Substitutions in a minibinder designed against NusA

NusA is a bacterial protein that regulates transcription termination and antitermination. The site considered here lay where helices met β-strands, and it combined nonpolar side chains, exposed backbone and several charged residues. The binder was a helical protein of 67 residues. All structures and binding effects came from computation on modelled interfaces, and none was measured.

Target sequence: MVVQAISREAGSRTKIAVYSNDENVDPIGACVGPKGARVAAVVDELKGEKIDIIKYSSDPIQFVAEALSPADVISVQMKEDGKSCTVIVPDDQLSLAIGKEGQNARLAAKLTGFKIDIRPESQGL

Starting binder sequence: DRRRRRRRRIRELMRAILRILFGPEIVRRLRPPVDRALDRVVDRFDDEGSDTEIFQELVAELEARLA

Predicted starting complex, target first:
């Protein structure tokens, strides 16, 4: 189990990117249980602090998609500068992808190192 | 008081993350070394963008004890 990166806003939310060198081990499943149920139990003990466990990927498209968890990402389009991207999410998940006061998107940007522009499917072309 | 509450909150967060990564049984079983490792690093963790490196040190220490 390797910790690749952490982004956090103190007292509020932390994202942790992990991966496993053992191909027989799913790093997220080993940590969190089905769809994060085990993580949710631990986070409840923290009384208002959130922890997202993110699967690191060397593919920046996949890494950005994972970093915006729990929102479902439809697509990630890297911009020509190689430093920013446009992310398309379902219309009903736009607020989830951005997060309260932009927190989810901001933490994902810190975690991945990319500038992230989130758009709903209906406006994403 | 404010420093003490911040320190306690950081310790709780770091321990929670270790429980997620290794499981609550392993963290419970290794409680003394976990507590010592947390004490060594807690004052650094929220401080200057070194959080990734600090946590990698903790994970490496626990992995070495499980080897």
């Amino acid at each position: 189990m390797v910790v690749q990166a952490i982004s956090r806003e103190a007292g509020s939310r932390t994202k942790i990117a992990v991966y496993s060198n053992d191909e027989n081990v799913d790093p997220i499943g080993a940590c969190v249980g089905p769809k994060g149920a085990r993580v949710a139990a631990v986070v409840d003990e923290l009384k208002g602090e959130k922890i997202d466990i993110i699967k690191y990927s060397s593919d920046p498209i996949q890494f950005v998609a994972e970093a915006l968890s729990p929102a479902d990402v439809i697509s990630v389009q890297m911009k020509e500068d190689g430093k920013s991207c446009t992310v398309i999410v379902p219309d009903d998940q736009l607020s989830l992808a951005i997060g309260k006061e932009g927190q989810n998107a901001r933490l994902a940007a810190k975690l991945t190192g990319f500038k992230i522009d989130i758009r709903p499917e209906s406006q994403g072309l | 008081d404010r420093r003490r509450r911040r320190r306690r909150r950081i310790r709780e967060l770091m321990r929670a993350i270790l429980r997620i990564l290794f499981g609550p049984e392993i963290v419970r079983r290794l409680r003394p070394p976990v507590d010592r490792a947390l004490d060594r690093v807690v004052d650094r963790f929220d401080d200057e963008g070194s959080d990734t490196e600090i946590f990698q040190e903790l994970v490496a220490e626990l992995e070495a004890r499980l080897a």

In the starting model, the binder's first helix lay against nonpolar target residues, including I16, V42 and L46, while its fourth helix met the strand running from target V3 to R8. Every substitution below was made in the binder. Each mutant was built from and compared with the reference, the best design up to that point, which was initially the starting binder.

The first mutant was F45Y/E63Y. Binder F45 rested against target R8, and E63 only grazed target M1. The pair was predicted to destabilize the complex. No reliable binding arrangement emerged, so the added hydroxyl at position 45 could not be judged apart from the new ring at 63.

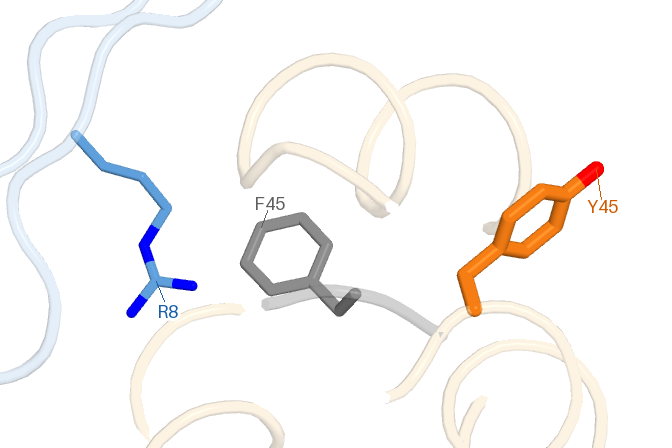
F45Y (old side chain gray, new orange) near target R8 (blue), with the mutant laid onto the earlier design's pose. Only one of the repeated predictions is pictured each time, with dashes for its possible hydrogen bonds; the description keeps to bonds found in a majority of the models.

In I20V/Q56L, the original isoleucine sat among target C31, V42, I51 and I53, and the glutamine hydrogen-bonded to the backbone of target V3. Predicted affinity decreased, and the binder's placement became uncertain. Valine would fill less of the nonpolar pocket, and a leucine side chain cannot form hydrogen bonds, so either could have contributed.

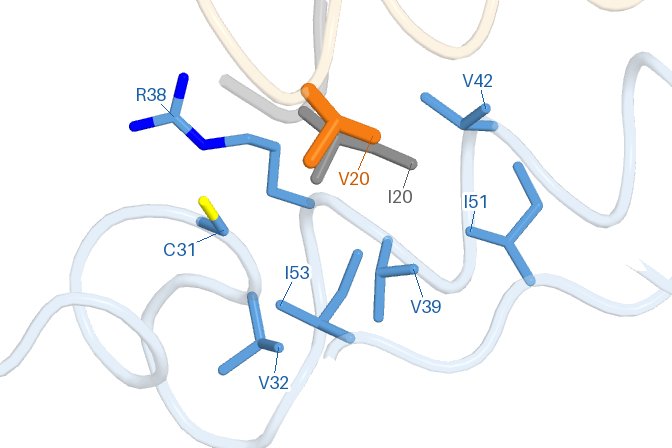
I20V among target C31, V42, I51 and I53.

F45L/Q56S replaced the ring beside target R8 and the amide bonded to target V3. These changes were expected to hurt, and the model settled on no dependable pose. Serine is polar, but may have been too short to reach the backbone.

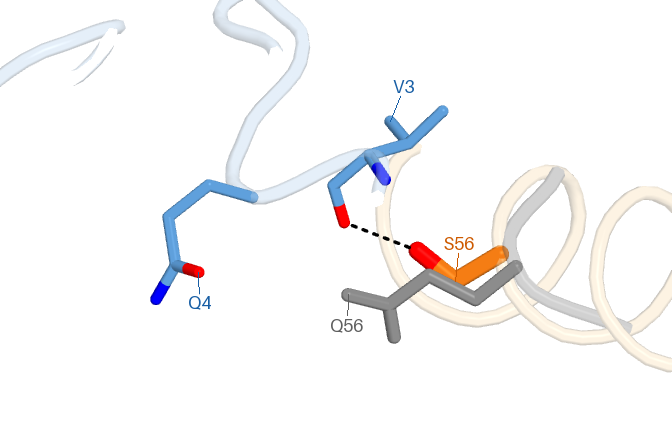
Q56S beside target V3 and Q4.

I17M/Q56F altered an isoleucine lying against target I16, together with the same glutamine. The mutant was predicted to destabilize the complex and could not be placed with confidence. Phenylalanine offers the strand no side-chain hydrogen bond, although the more flexible methionine might also have been at fault.

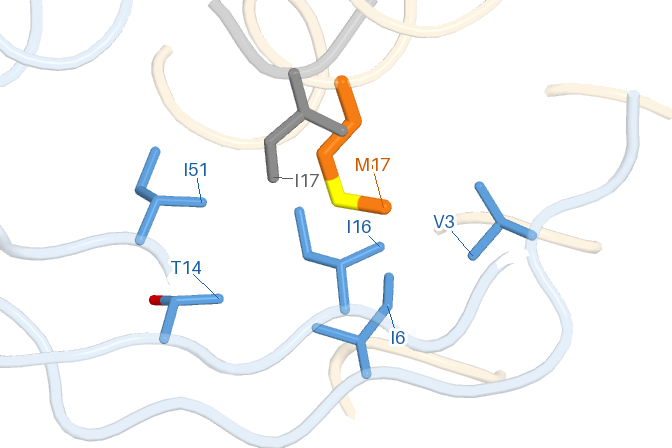
I17M near target I6 and I16.

Of the residues changed in I10K/R19M/S50T/E63R, R19 formed a salt bridge with target E45, E63 brushed target M1, and the others made no lasting contact. Predicted affinity was essentially unchanged, and the reference was kept. Binder M19 lay against target A41 and E45, while binder R15 took up a salt bridge to E45, perhaps compensating for the one lost.

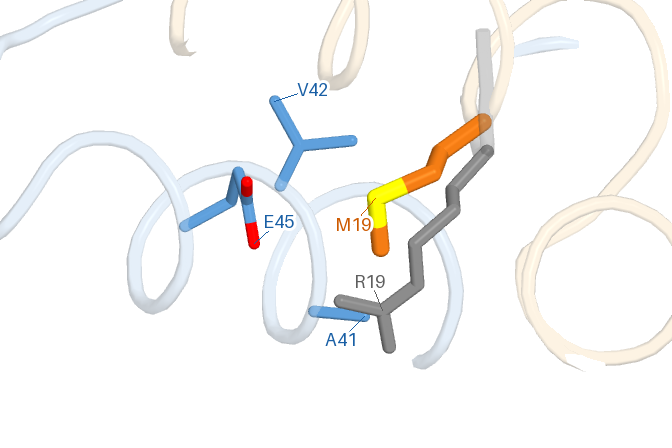
R19M beside target A41, V42 and E45.

I17V/E63F shortened the side chain touching target I16 and put a ring at the position near target M1. The combination was expected to hurt. With no trustworthy pose, the contacts offered no explanation, though valine would plausibly cover less of the target.

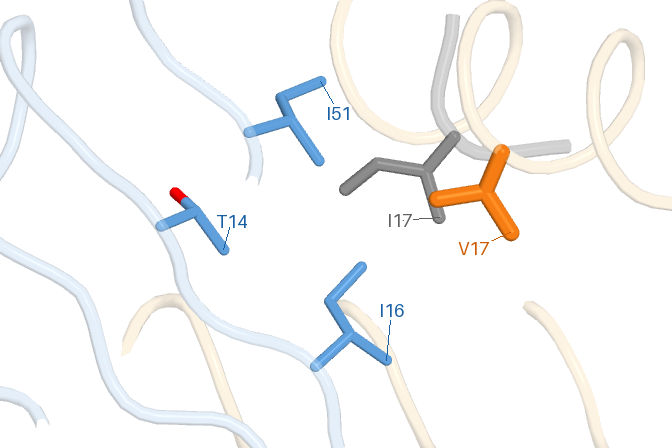
I17V near target T14, I16 and I51, with the mutant laid onto the earlier design's pose.

E12Q/I20K changed a glutamate that skimmed target L46 and the isoleucine in the pocket beside target V42. Predicted affinity fell, and no convincing complex was modelled. Lysine was the likelier cause, because burying a charge among nonpolar groups strips it of water without supplying a partner.

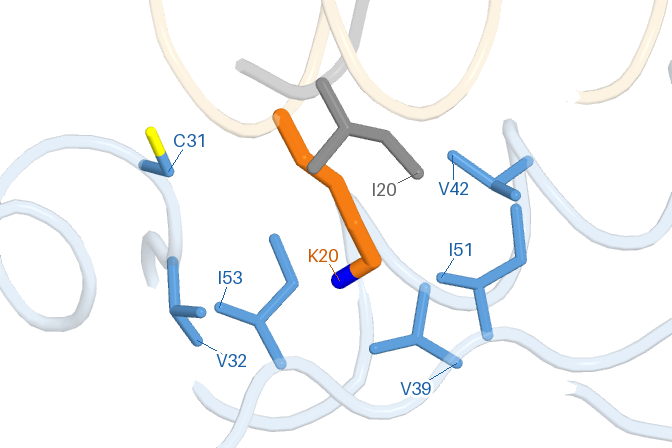
I20K among target C31, V42, I51 and I53.

In L13H/D51K, the leucine had contacted target I51 and the aspartate had formed a salt bridge with target R8. The pair was expected neither to help nor to hurt, and was not retained. Binder H13 lay against target R8 and T14 and hydrogen-bonded to them and to target E49, while binder K51 rested on R8. The histidine's gains may have offset the lost salt bridge.

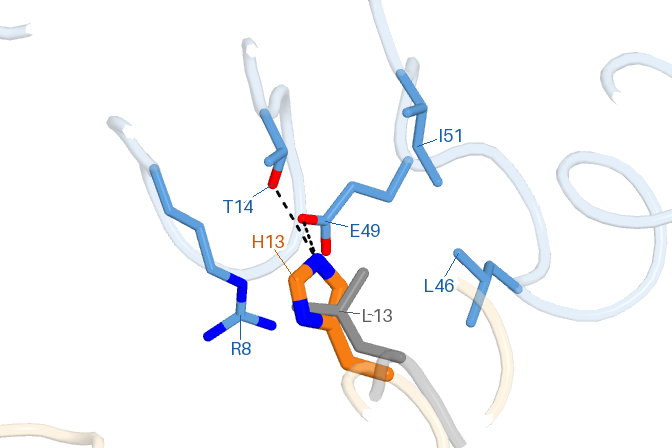
L13H near target R8, T14 and E49.

I20K/F45Y combined substitutions at the pocket isoleucine and the ring on target R8. It was predicted to destabilize the complex, and its pose was unreliable. Both mutants carrying K20 had now lost ground, consistent with a pocket unsuited to charge, although neither tested lysine alone.

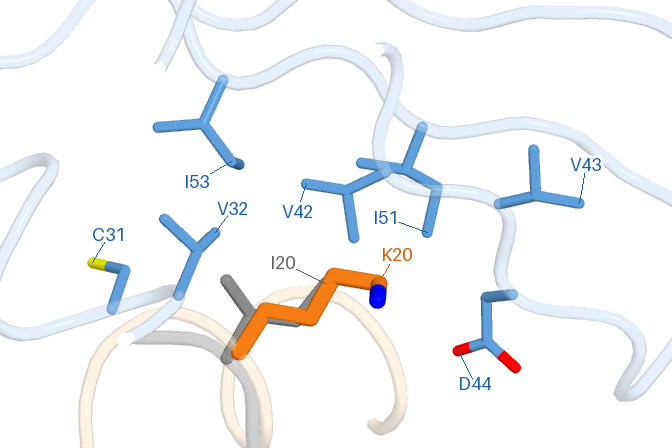
I20K near target C31, V42 and I53.

L13F/E63D changed the leucine on target I51 and the glutamate near target M1. Predicted affinity increased, and this mutant became the reference. Binder F13 packed against target R8, T14 and L46, whereas D63 remained peripheral. Binder I20 left target I51 and gained a backbone hydrogen bond to target R38, and binder F45 left R8. The new ring probably mattered most, since a flat aromatic face can cover both an arginine and nonpolar neighbors, but it was not tested alone.

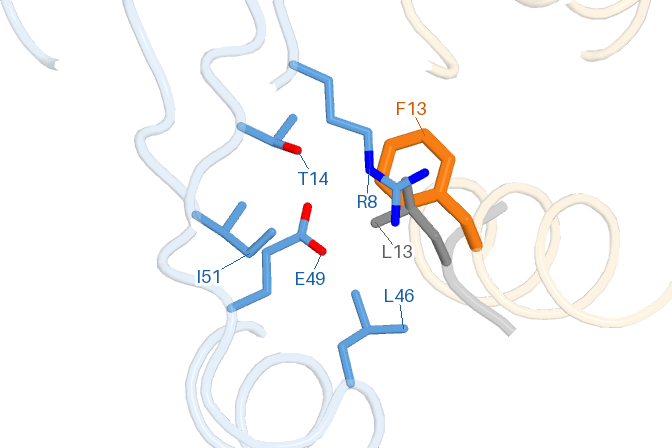
L13F beside target R8, T14 and L46.

E12K/G49P/S50F/F55Y involved binder E12, lightly touching target L46; loop residues G49 and S50, grazing target R8; and F55, lying on target I6. The set was expected to hurt, and no credible pose was found. Exchanging flexible glycine for rigid proline may have distorted the loop, but the effects could not be separated.

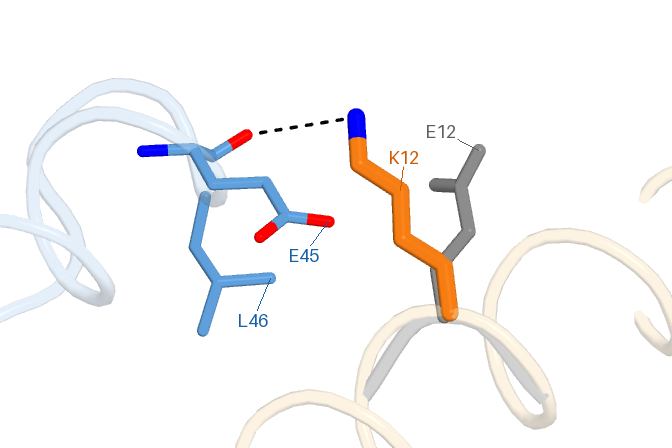
E12K near target E45 and L46.

I20V/L21N altered neighboring residues, the isoleucine now contacting target C31, V39 and V42 and the leucine covering target V3. Predicted affinity declined. Binder V20 touched only target V3 and V42. Binder N21 hydrogen-bonded to the V3 backbone, but binder Q56 lost its own bond there and binder A16 left target L46. The new hydrogen bond apparently did not repay a less well filled pocket.

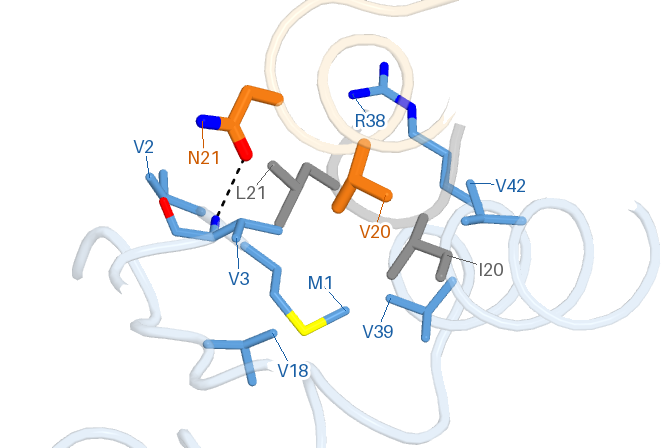
I20V and L21N with target V3, V39 and V42.

R19M/I20L/D43P/D63R changed the salt-bridge partner of target E45, the pocket residue, a third-helix aspartate with no stable target contact, and the residue near target M1. The mutant was predicted to destabilize the complex and had no well-defined pose. Proline lacks the backbone NH needed for helical hydrogen bonding, so D43P may have disturbed the fold and masked the other effects.

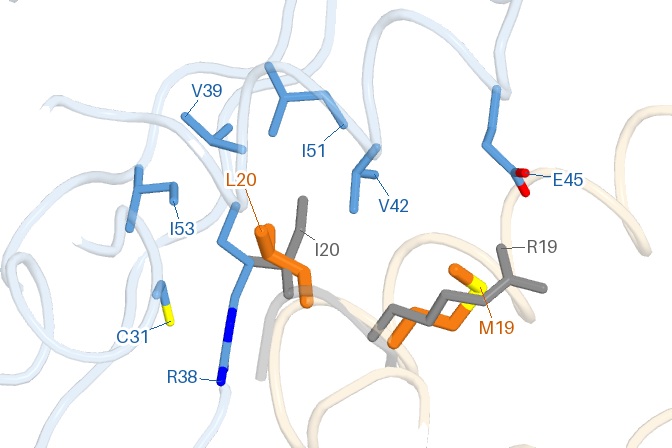
I20L and R19M near target C31, V42 and E45.

I20L/F55A replaced the isoleucine on target C31, V39 and V42 and the ring on target I6. Predicted affinity increased greatly, and both substitutions passed into the new reference. Binder L20 kept those contacts and also reached target I53. Binder A55 made only glancing contact, but binder D51 now lay on target I6, and binder Q56 added a hydrogen bond to the backbone of target Q4. Leucine may have fitted the pocket better while the smaller alanine let the fourth helix settle against the strand; their shares were unknown.

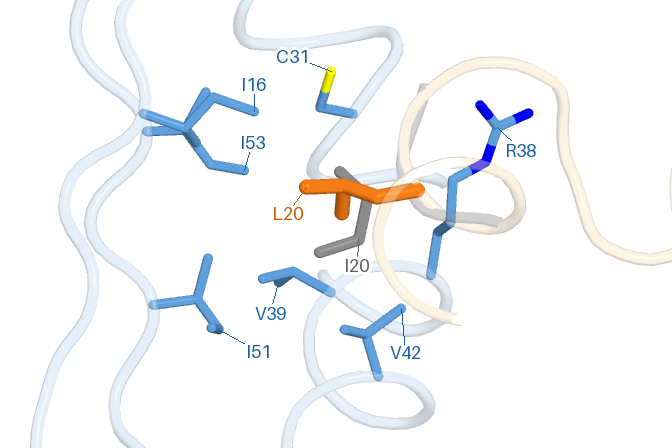
I20L among target C31, V39, V42 and I53.

In E12R/I17M/R19E/V59T, binder I17 had packed against target I16 and R19 had paired with target E45, while E12 and V59 had made only light contacts. These changes were expected to hurt severely. Binder E19 now lay near target E45 and binder R12 near target K47, in each case bringing like charges together. Binder M17 hardly reached target I16, and T59 lost contact. Repulsion and looser packing probably both contributed.

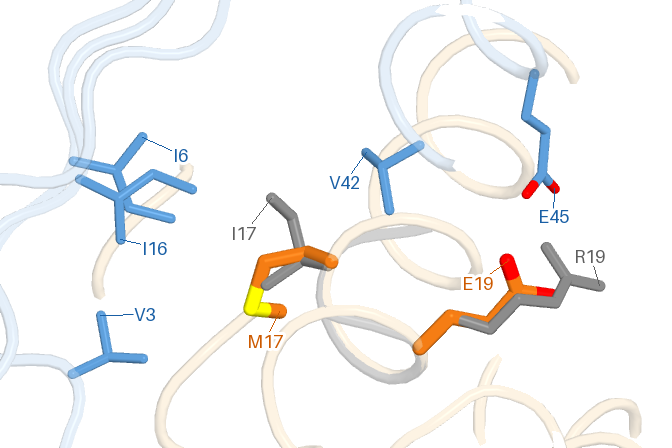
R19E and I17M near target E45 and I16.

F13W/A16V/R19Y/L20T changed much of the first helix's binding face: F13 on target R8, T14 and L46, A16 on L46, R19 on target E45, and L20 in the pocket. Predicted affinity dropped sharply, leaving no reliable pose. Threonine would bring a hydroxyl into nonpolar surroundings, and the larger residues at 13 and 16 might crowd the interface.

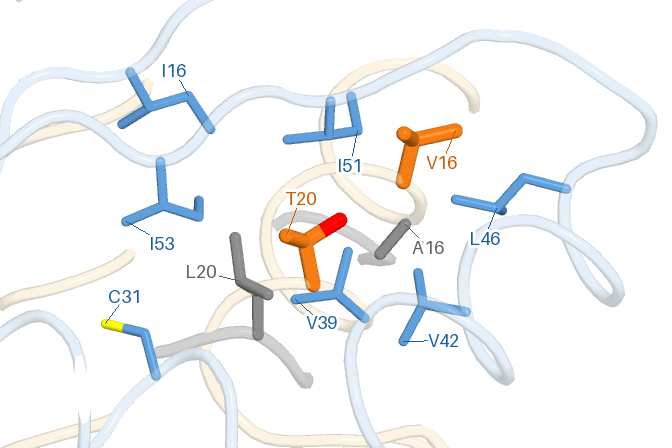
L20T and A16V near target V42, L46 and I53.

R19F/Q56N exchanged the arginine paired with target E45 and the glutamine bonded to the backbone of target V3 and Q4. The pair was predicted to destabilize the complex strongly. Binder F19 lay on target R38, A41 and V42 but left E45, and N56 kept the bond to V3 but not Q4. The ring's packing apparently could not cover these losses, and asparagine, one methylene shorter than glutamine, probably lacked reach.

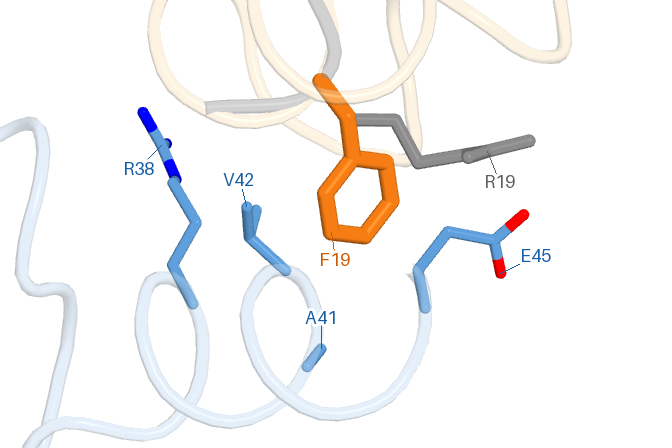
R19F beside target R38, A41, V42 and E45.

E12T/R19M/L30H/D63R changed binder E12, at the edge of target E45 and L46; the salt-bridging R19; L30, with no persistent target contact; and D63, near target M1. The set was expected to help, and it became the reference. Binder M19 packed against target A41 and E45, while T12, H30 and R63 made little or no contact. Binder A16 gained contact with target E45, L20 touched target I16, and L21 formed a backbone hydrogen bond to target R38. Closer packing of the first helix may explain the gain, but methionine could not be credited alone, having also appeared in mutants that brought no improvement.

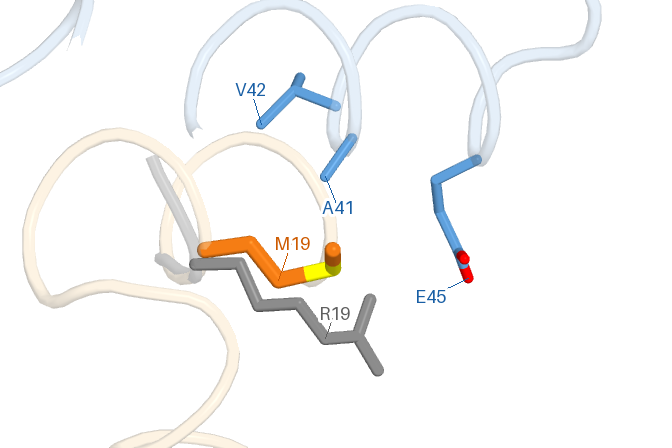
R19M with target A41, V42 and E45.

M19E/V59R replaced the methionine on target A41 and E45 and a valine that brushed target M1 and V3. Predicted affinity decreased steeply, and the binder could not be positioned reliably. As with the earlier glutamate at 19, repulsion from target E45 was a likely cause, though the bulky arginine may have added to it.

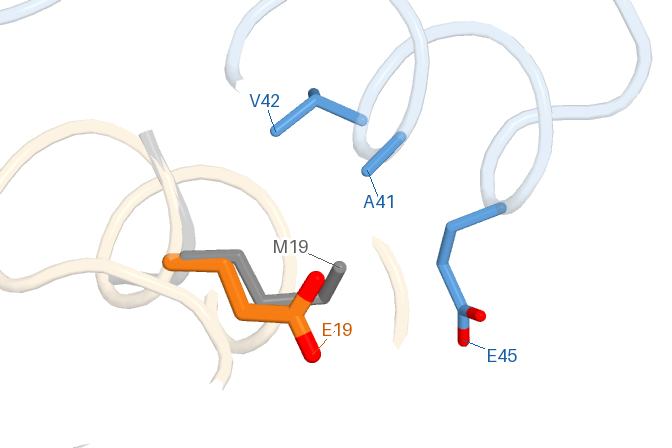
M19E near target A41, V42 and E45.

The best design overall was therefore the reference produced by E12T/R19M/L30H/D63R. Relative to the start it carried E12T/L13F/R19M/I20L/L30H/F55A/E63R. Its interface was modelled with confidence, and its predicted affinity was far higher.

Final binder sequence: DRRRRRRRRIRTFMRAILMLLFGPEIVRRHRPPVDRALDRVVDRFDDEGSDTEIAQELVAELRARLA

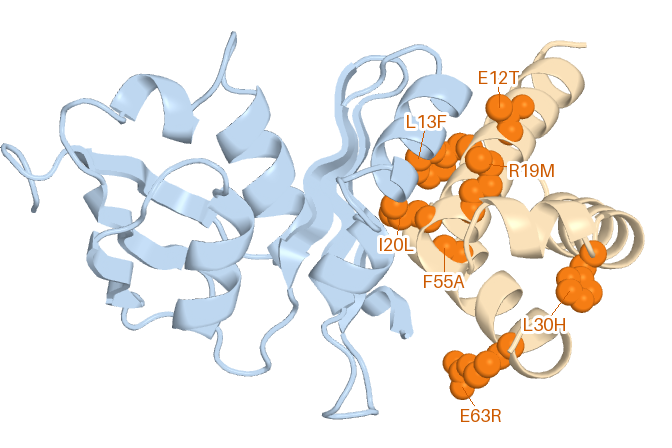
The final complex, with the target pale blue, the binder pale orange and side chains that differ from the start as orange spheres.

Taken together, the predictions favored a largely nonpolar first helix, although no substitution was tested singly. Its center was leucine at binder position 20, against target I16, C31, V39, V42 and I53. Around it, the favored residues were phenylalanine at 13 over target I6, R8, T14 and L46, a small alanine at 16, isoleucine at 17 against target I16, and leucine at 21 on target V3. Position 19 suited a long, flexible methionine or arginine beside target E45.

Along the target strand, the predictions favored glutamine at binder position 56 for hydrogen bonds to the V3 and Q4 backbone, with a small alanine at 55; binder T52 also bonded to the backbone of target I6. They disfavored mutants with a smaller, polar or charged residue at 20, an acidic or aromatic residue at 19, a shorter or nonpolar replacement at 56, or proline in the third helix or the loop after it.